The target is a bacterial CRM domain-containing protein.

Target sequence: MSKILYITGKQARYLRGLGHHLSPLVMIGKDGLTDNLREALEAVLVAHELVKVKIQDGCPHSREGAAELLSNQTKSRIAQIIGKTFLLYRENQELKDDQKIKLPSTK

Starting minibinder sequence: SFKRLIRRYLREIKRYMKEIKRLRAEAAKVDPELAQHIKEALEDAEEAQAEVEAAEAAGVDSEEEREELEELVDTVNSFVVIFRRALRQLNQ

A model of the two together, with the target as the first chain:
Amino acid sequence: MSKILYITGKQARYLRGLGHHLSPLVMIGKDGLTDNLREALEAVLVAHELVKVKIQDGCPHSREGAAELLSNQTKSRIAQIIGKTFLLYRENQELKDDQKIKLPSTK
Amino acid sequence: SFKRLIRRYLREIKRYMKEIKRLRAEAAKVDPELAQHIKEALEDAEEAQAEVEAAEAAGVDSEEEREELEELVDTVNSFVVIFRRALRQLNQ
């Protein structure tokens, strides 16, 4: 049975609520998806589990395309695509319990 | 105009919901648990559609209302992206 990189609608709604007030910590500009951007996103995902990415004017990627590419590259899940931003989620088992996001159950 | 914007958003939501229904039916064939999750997302999409329809009836044009409507449409599109990806992975 292969593992699927997705979240449920209930989980997406929960993560959207948590992310609504987040400031984007990663921004994609005219240079697109560079190695430096990927490394910055990786570091932020290690620290925060839920990350808002902003697409700035001049970005050569659609928001959906960027979200899919970065989700694949970082093995994170897309929780939301809203406006010029998207939310990526990746569980970090190394975080203390009170720092971890507790997703609602899949059932 | 605001009316044209709402009509566009309703068309987009209806298109996205049609795709979500197709994804649910496809998921039911290979992963019933995924199909149940898509069903839950479709229920959220139906609520989003109802909210946009209510805004059409109310006719209140403000920056806040336009932002709220855009967020509703984007939420439904997010489900399409999420579950289309999930099915693509199952079919690979």

All structures are computed rather than measured, as is every judgment that an edit strengthens, weakens or preserves binding.

## Design 1: E47D, D74T, A86D

Binder E47 grazes target R13, and binder A86 rests on target Y6. Binder D74 forms a salt bridge with target R63, lies against target I82 and hydrogen-bonds to the backbone of target G83. With these edits, the complex is predicted to form far less readily than with the parent, here the starting binder.

No reliable pose emerges. Losing the charge at 74 or pressing a carboxylate against an aromatic ring could each be responsible, and the edits are dropped.

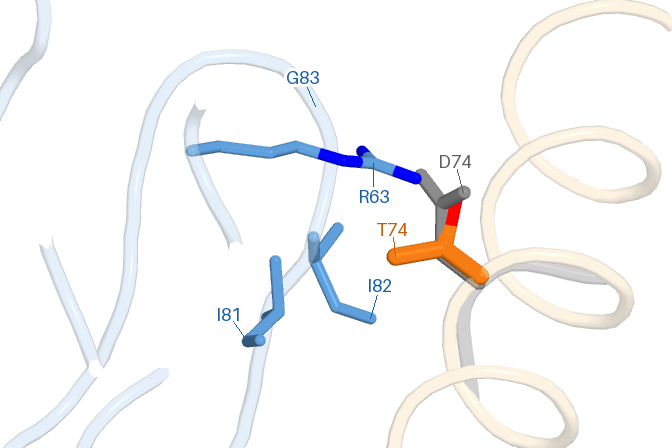
D74T laid onto the parent's pose, with the old side chain gray, the new one orange, and target R63, I81, I82 and G83 blue. Throughout, dashed lines are the polar contacts of just the one model drawn; the text counts only contacts that most of the models share.

## Design 2: A50K, N77A, A86G

In the binder, A50 has no stable target contact, N77 hydrogen-bonds to target E64, and A86 meets target Y6. If these edits are applied, predicted binding goes down sharply.

The binder cannot be placed with confidence, and the parent stays. Alanine cannot make the hydrogen bond and glycine may loosen the third helix, but their effects cannot be separated.

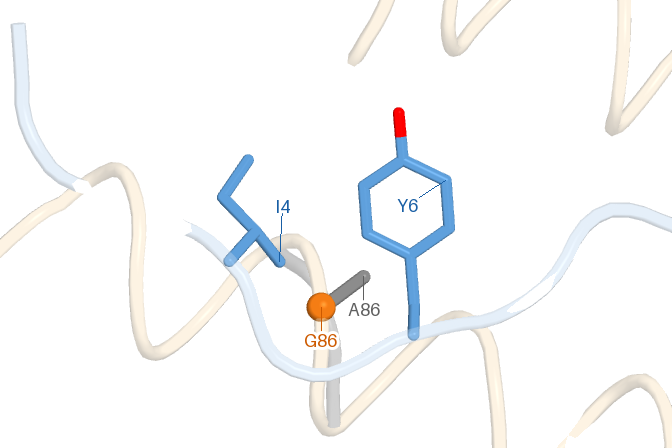
A86G on the parent's pose, near target I4 and Y6.

## Design 3: H37N

H37, in the binder's second helix, lies against target Y6, T8 and T106. The H37N variant gives a large loss of predicted affinity.

Its position on the target is uncertain, and it is set aside. Asparagine retains some of histidine's hydrogen-bonding ability but probably cannot reproduce the fit of its ring.

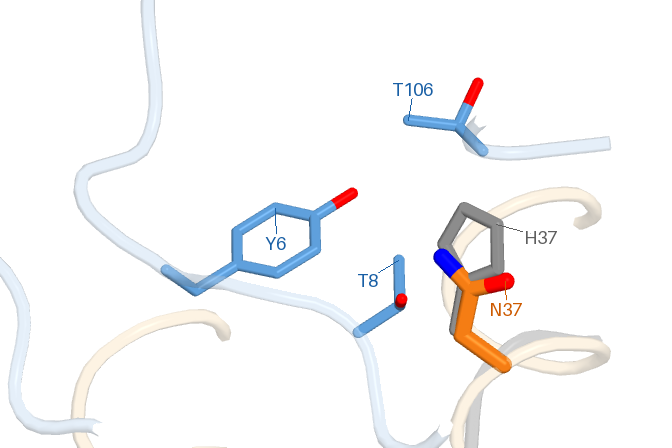
H37N on the parent's pose, beside target Y6, T8 and T106.

## Design 4: V81K

V81, in the binder's third helix, sits against target E68 and I81. The binder with V81K is expected to bind far less avidly than the parent.

No dependable complex is modelled, and the edit is discarded. Although lysine might pair with target E68, burying its charge beside target I81 probably costs more.

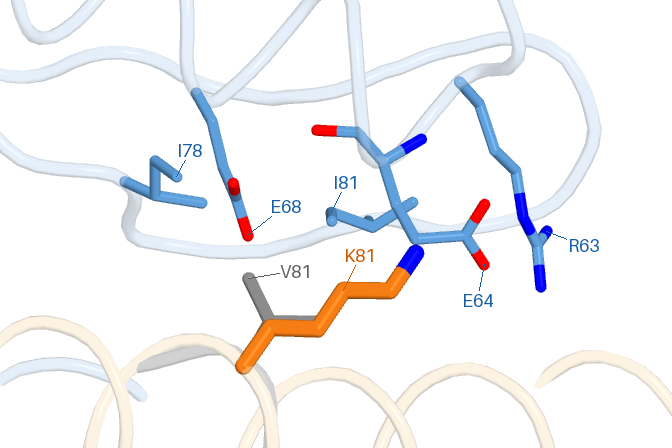
V81K on the parent's pose, among target R63, E64, E68, I78 and I81.

## Design 5: E33Y, H37Y, D44Q

Along the binder's second helix, E33 brushes target T106, H37 contacts target Y6, T8 and T106, and D44 forms a salt bridge with target R13. The predicted outcome is a large loss of affinity.

The binding mode is unresolved, and the parent stands. Tyrosine may be too bulky at 37 and glutamine removes the charge at 44, though no single edit can be blamed.

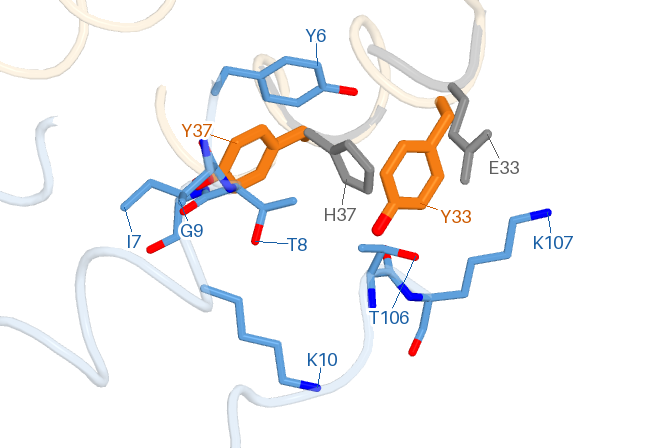
H37Y and E33Y on the parent's pose, near target Y6, T8, K10 and T106.

## Design 6: L34F, F79S, I82M

Binder L34 rests on target Y6, binder F79 skims target G9, and binder I82 meets target I78. In predicted binding, this set is a step backward from the parent.

The new contacts are uncertain, and the set is not kept. Each edit reshapes or removes a hydrophobic side chain, so poorer packing is plausible.

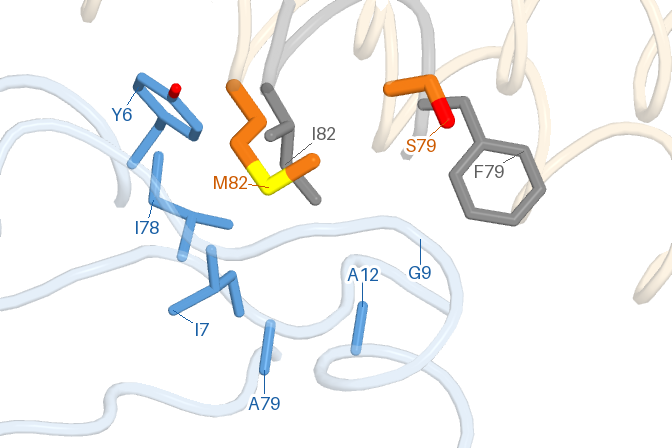
I82M and F79S near target Y6, G9, I78 and A79.

## Design 7: H37V

This edit replaces the binder ring that touches target Y6, T8 and T106. If the binder undergoes H37V, the complex is predicted to form less readily.

No trustworthy pose results, so histidine stays. The losses with both valine and asparagine suggest that neither hydrophobicity nor polarity alone substitutes for its shape.

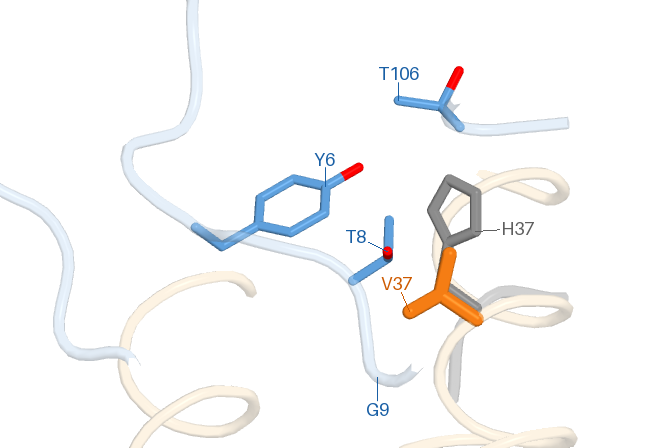
H37V on the parent's pose, beside target Y6, T8, G9 and T106.

## Design 8: D44G

Binder D44 pairs with the positive charge of target R13. When D44G is applied, predicted binding goes down.

The variant has no settled placement and is dropped. Glycine cannot form the salt bridge, the likely cause, and may also destabilize the second helix.

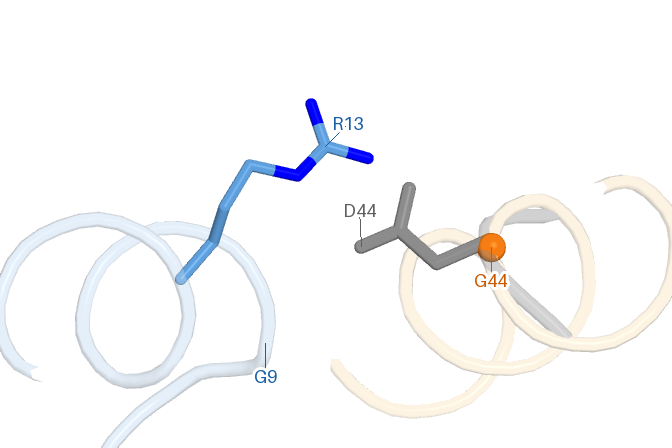
D44G on the parent's pose, near target G9 and R13.

## Design 9: E71T

E71, in the binder's third helix, makes only glancing contact with target H20 and I82. The E71T variant has about the same predicted affinity as the parent.

Threonine lightly touches target R16 and I82, suggesting a peripheral position where charge matters little. The parent is retained.

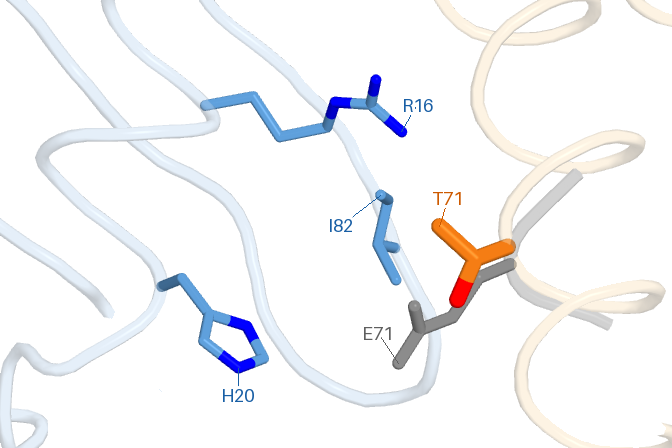
E71T near target R16, H20 and I82.

## Design 10: E40Q

E40, in the binder's second helix, only just reaches target K10. With E40Q, the binder is expected to bind less avidly than the parent.

The pose is doubtful, and glutamate stays. So slight a contact hardly explains the loss, although longer-range attraction to the lysine may contribute.

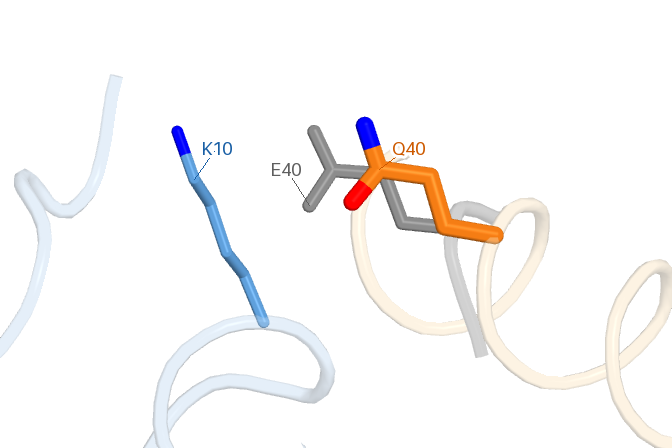
E40Q beside target K10.

## Design 11: L34K, D74E, F83L

Binder L34 and F83 both lie against target Y6, with F83 also touching target T8. Binder D74 engages target R63, I82 and G83. The prediction for these edits is a steep loss of affinity.

No clear arrangement is found, and none of them is kept. Packing around target Y6 may suffer, and the longer glutamate may misplace the charge at 74.

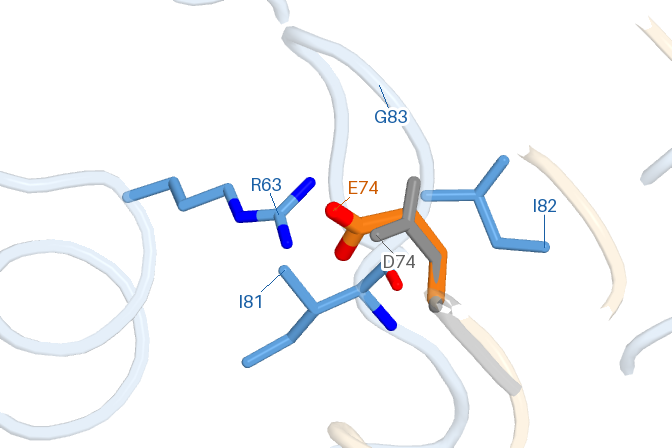
D74E on the parent's pose, with target R63, I81, I82 and G83.

## Design 12: D44Y

Tyrosine replaces the binder aspartate that pairs with target R13. In terms of computed binding, D44Y is a step back from the parent.

Its contacts cannot be assigned reliably, and it is discarded. Since both glycine and tyrosine lose ground, the missing charge is a likelier cause than size.

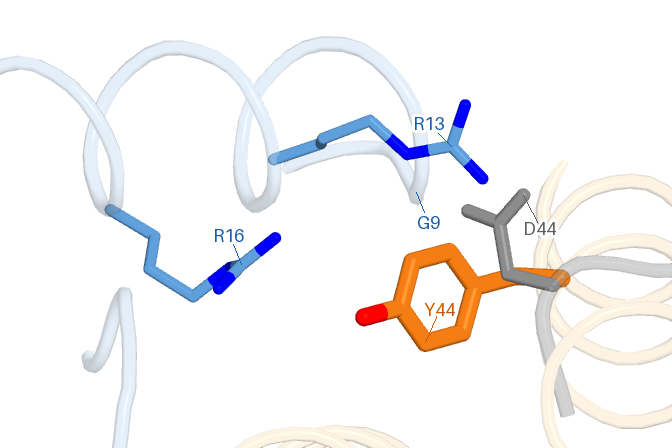
D44Y near target G9, R13 and R16.

## Design 13: D74H

Binder D74 links target R63 to the backbone of target G83 while resting on target I82. With D74H, the complex is predicted to form much less readily.

The binder finds no convincing pose, and the parent stays. This isolated edit suggests that a compact carboxylate is an anchor here, one that a larger, mostly neutral ring cannot replace.

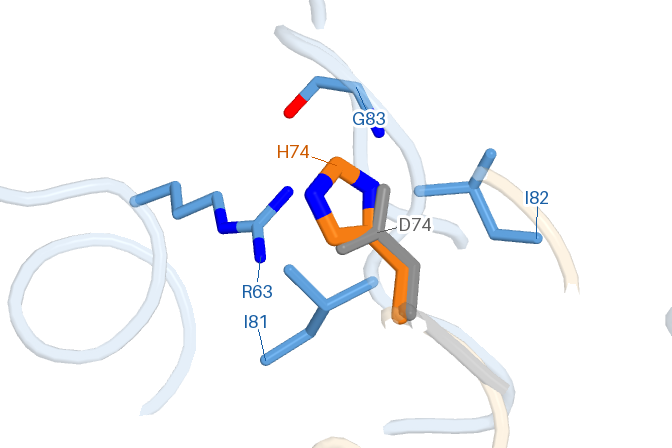
D74H on the parent's pose, with target R63, I81, I82 and G83.

## Design 14: L34S

Binder L34 offers a nonpolar surface to target Y6. If L34S is applied, modelled binding falls.

The resulting geometry is uncertain, and leucine is kept. Small, polar serine probably leaves the tyrosine ring poorly covered.

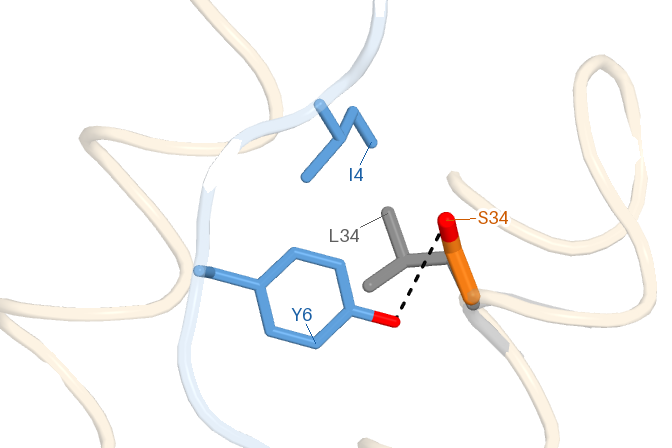
L34S beside target I4 and Y6.

## Design 15: V81I

This edit adds one carbon to the binder side chain that meets target E68 and I81. The V81I variant shows a loss of predicted affinity.

It has no well-defined pose and is dropped. Isoleucine preserves hydrophobicity and branching, so the site seems to have little spare room, consistent with the lysine result.

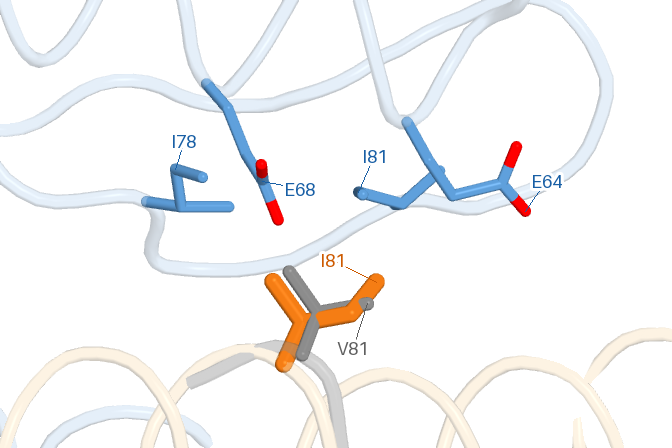
V81I among target E64, E68, I78 and I81.

## Design 16: R85E

R85, in the binder's third helix, hydrogen-bonds to S71 and N72 on a target helix. The binder with R85E is predicted to bind far more avidly than the parent.

Glutamate keeps a hydrogen bond to target S71, forms a salt bridge with target R77 and hydrogen-bonds to the backbone of target I78. The reversal plausibly turns repulsion near target R77 into attraction.

Elsewhere, binder D31 gains a hydrogen bond to target Y6, while binder V81 and Q89 settle against target I78 and L5, respectively. Binder H37 loses contact with target Y6, as does binder I82 with target I78. This design becomes the parent.

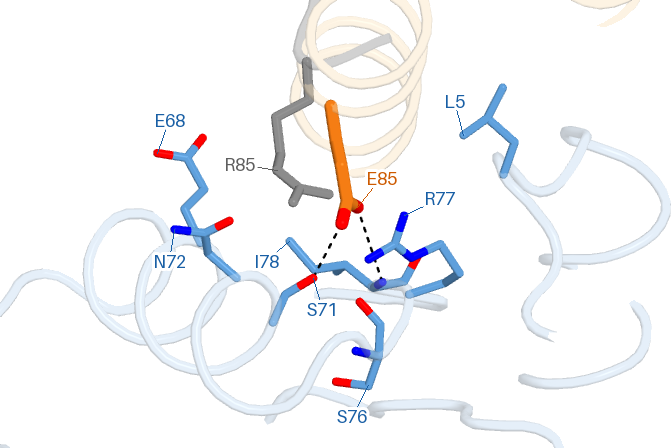
R85E near target S71, N72, R77 and I78.

## Design 17: T75W, N77E, E85S

In the binder's third helix, T75 hydrogen-bonds to target R16, N77 hydrogen-bonds to target E64, and E85 engages target S71, R77 and I78. The predicted outcome is a gain of affinity.

Tryptophan spreads across target A12, R13, R16 and Q80. Binder E77 forms a salt bridge with target R63, though it sits near the like charge of target E64. Binder S85 only grazes target S71 and I78, and binder Q89 and L90 lose contact with target L5.

A broad indole ring suits the long side chains of arginine and glutamine. That packing and the new salt bridge may outweigh the contacts given up, but no edit is tested alone. All three pass into the new parent.

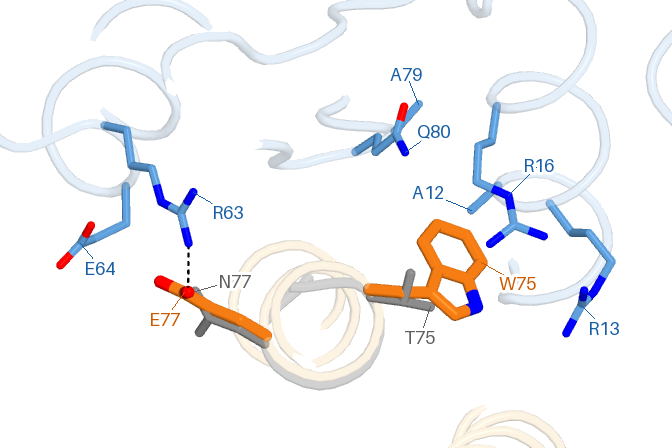
T75W and N77E with target A12, R13, R16, R63, E64 and Q80.

## Design 18: L34F, V81A, Q92N

Binder L34 contacts target Y6, binder V81 nestles against target I78 and I81, and the binder's terminal Q92 brushes target N72. For predicted binding, this combination is a large step backward from the parent.

No credible pose is obtained, and the edits are dropped. Alanine may underfill the hydrophobic site, and phenylalanine may crowd target Y6.

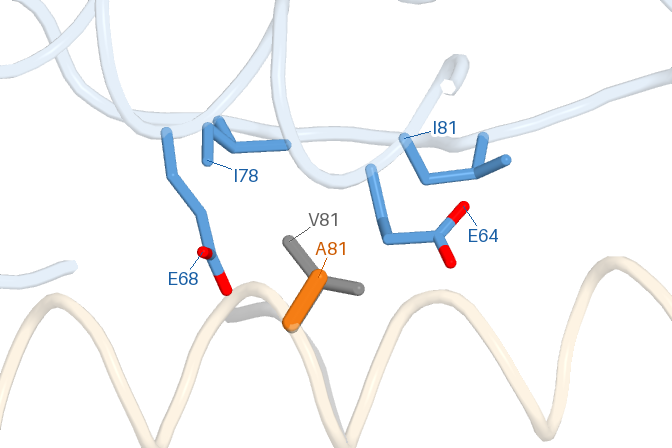
V81A on the parent's pose, among target E64, E68, I78 and I81.

## Design 19: L72A

L72, in the binder's third helix, makes no lasting contact with the target. If the binder undergoes L72A, the complex is predicted to form more readily.

Alanine makes no lasting contact either, although binder Q89 again touches target L5. Local contacts do not explain the gain, which might reflect a small shift in how the binder's helices pack. The edit is kept.

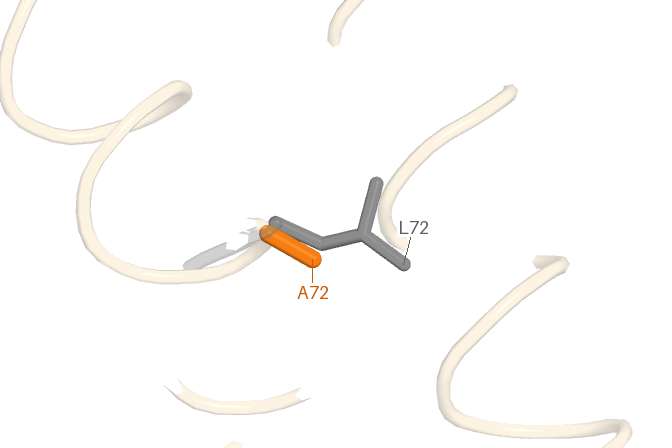
L72A, with no target residue close enough to be drawn.

## Final design

Design 19 is the best overall, with far stronger predicted binding than the start. It carries L72A, T75W, N77E and R85S, the last reached by way of glutamate.

Final sequence: SFKRLIRRYLREIKRYMKEIKRLRAEAAKVDPELAQHIKEALEDAEEAQAEVEAAEAAGVDSEEEREELEEAVDWVESFVVIFRSALRQLNQ

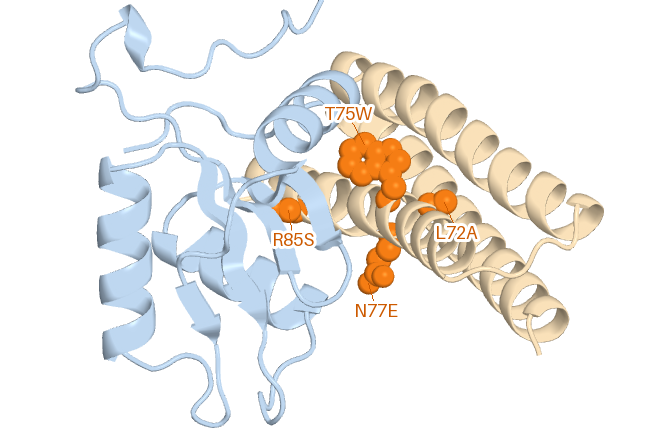
The final complex, with the target pale blue, the binder pale orange and side chains that differ from the start as orange spheres.

## What the target wants from a binder

The predictions favor acidic side chains facing the target's arginines: binder D44 at target R13, and binder D74 and E77 at target R63. Single edits support the aspartates, whereas E77 is tested only in combination. The same caveat applies to the large aromatic W75, which covers target R13 and R16. At binder position 85, near target R77, glutamate is strongly preferred to arginine, and serine is compatible with the best design.

The favored packing residues are closely sized: binder V81 against target I78 and I81, binder L34 on target Y6, and binder H37 against target T8 and T106. Binder A86 also rests on target Y6. Polar links complete the modelled interface, joining binder D31 to target Y6, binder S78 to the backbone of target I81, binder R84 to target E68, and binder Q89 to target R77. Away from direct contact, alanine is preferred to leucine at binder position 72.

The predictions disfavor removing the binder's negative charge at 40, 44 or 74, replacing its histidine at 37, putting a small polar residue at 34, or adding bulk or positive charge at 81.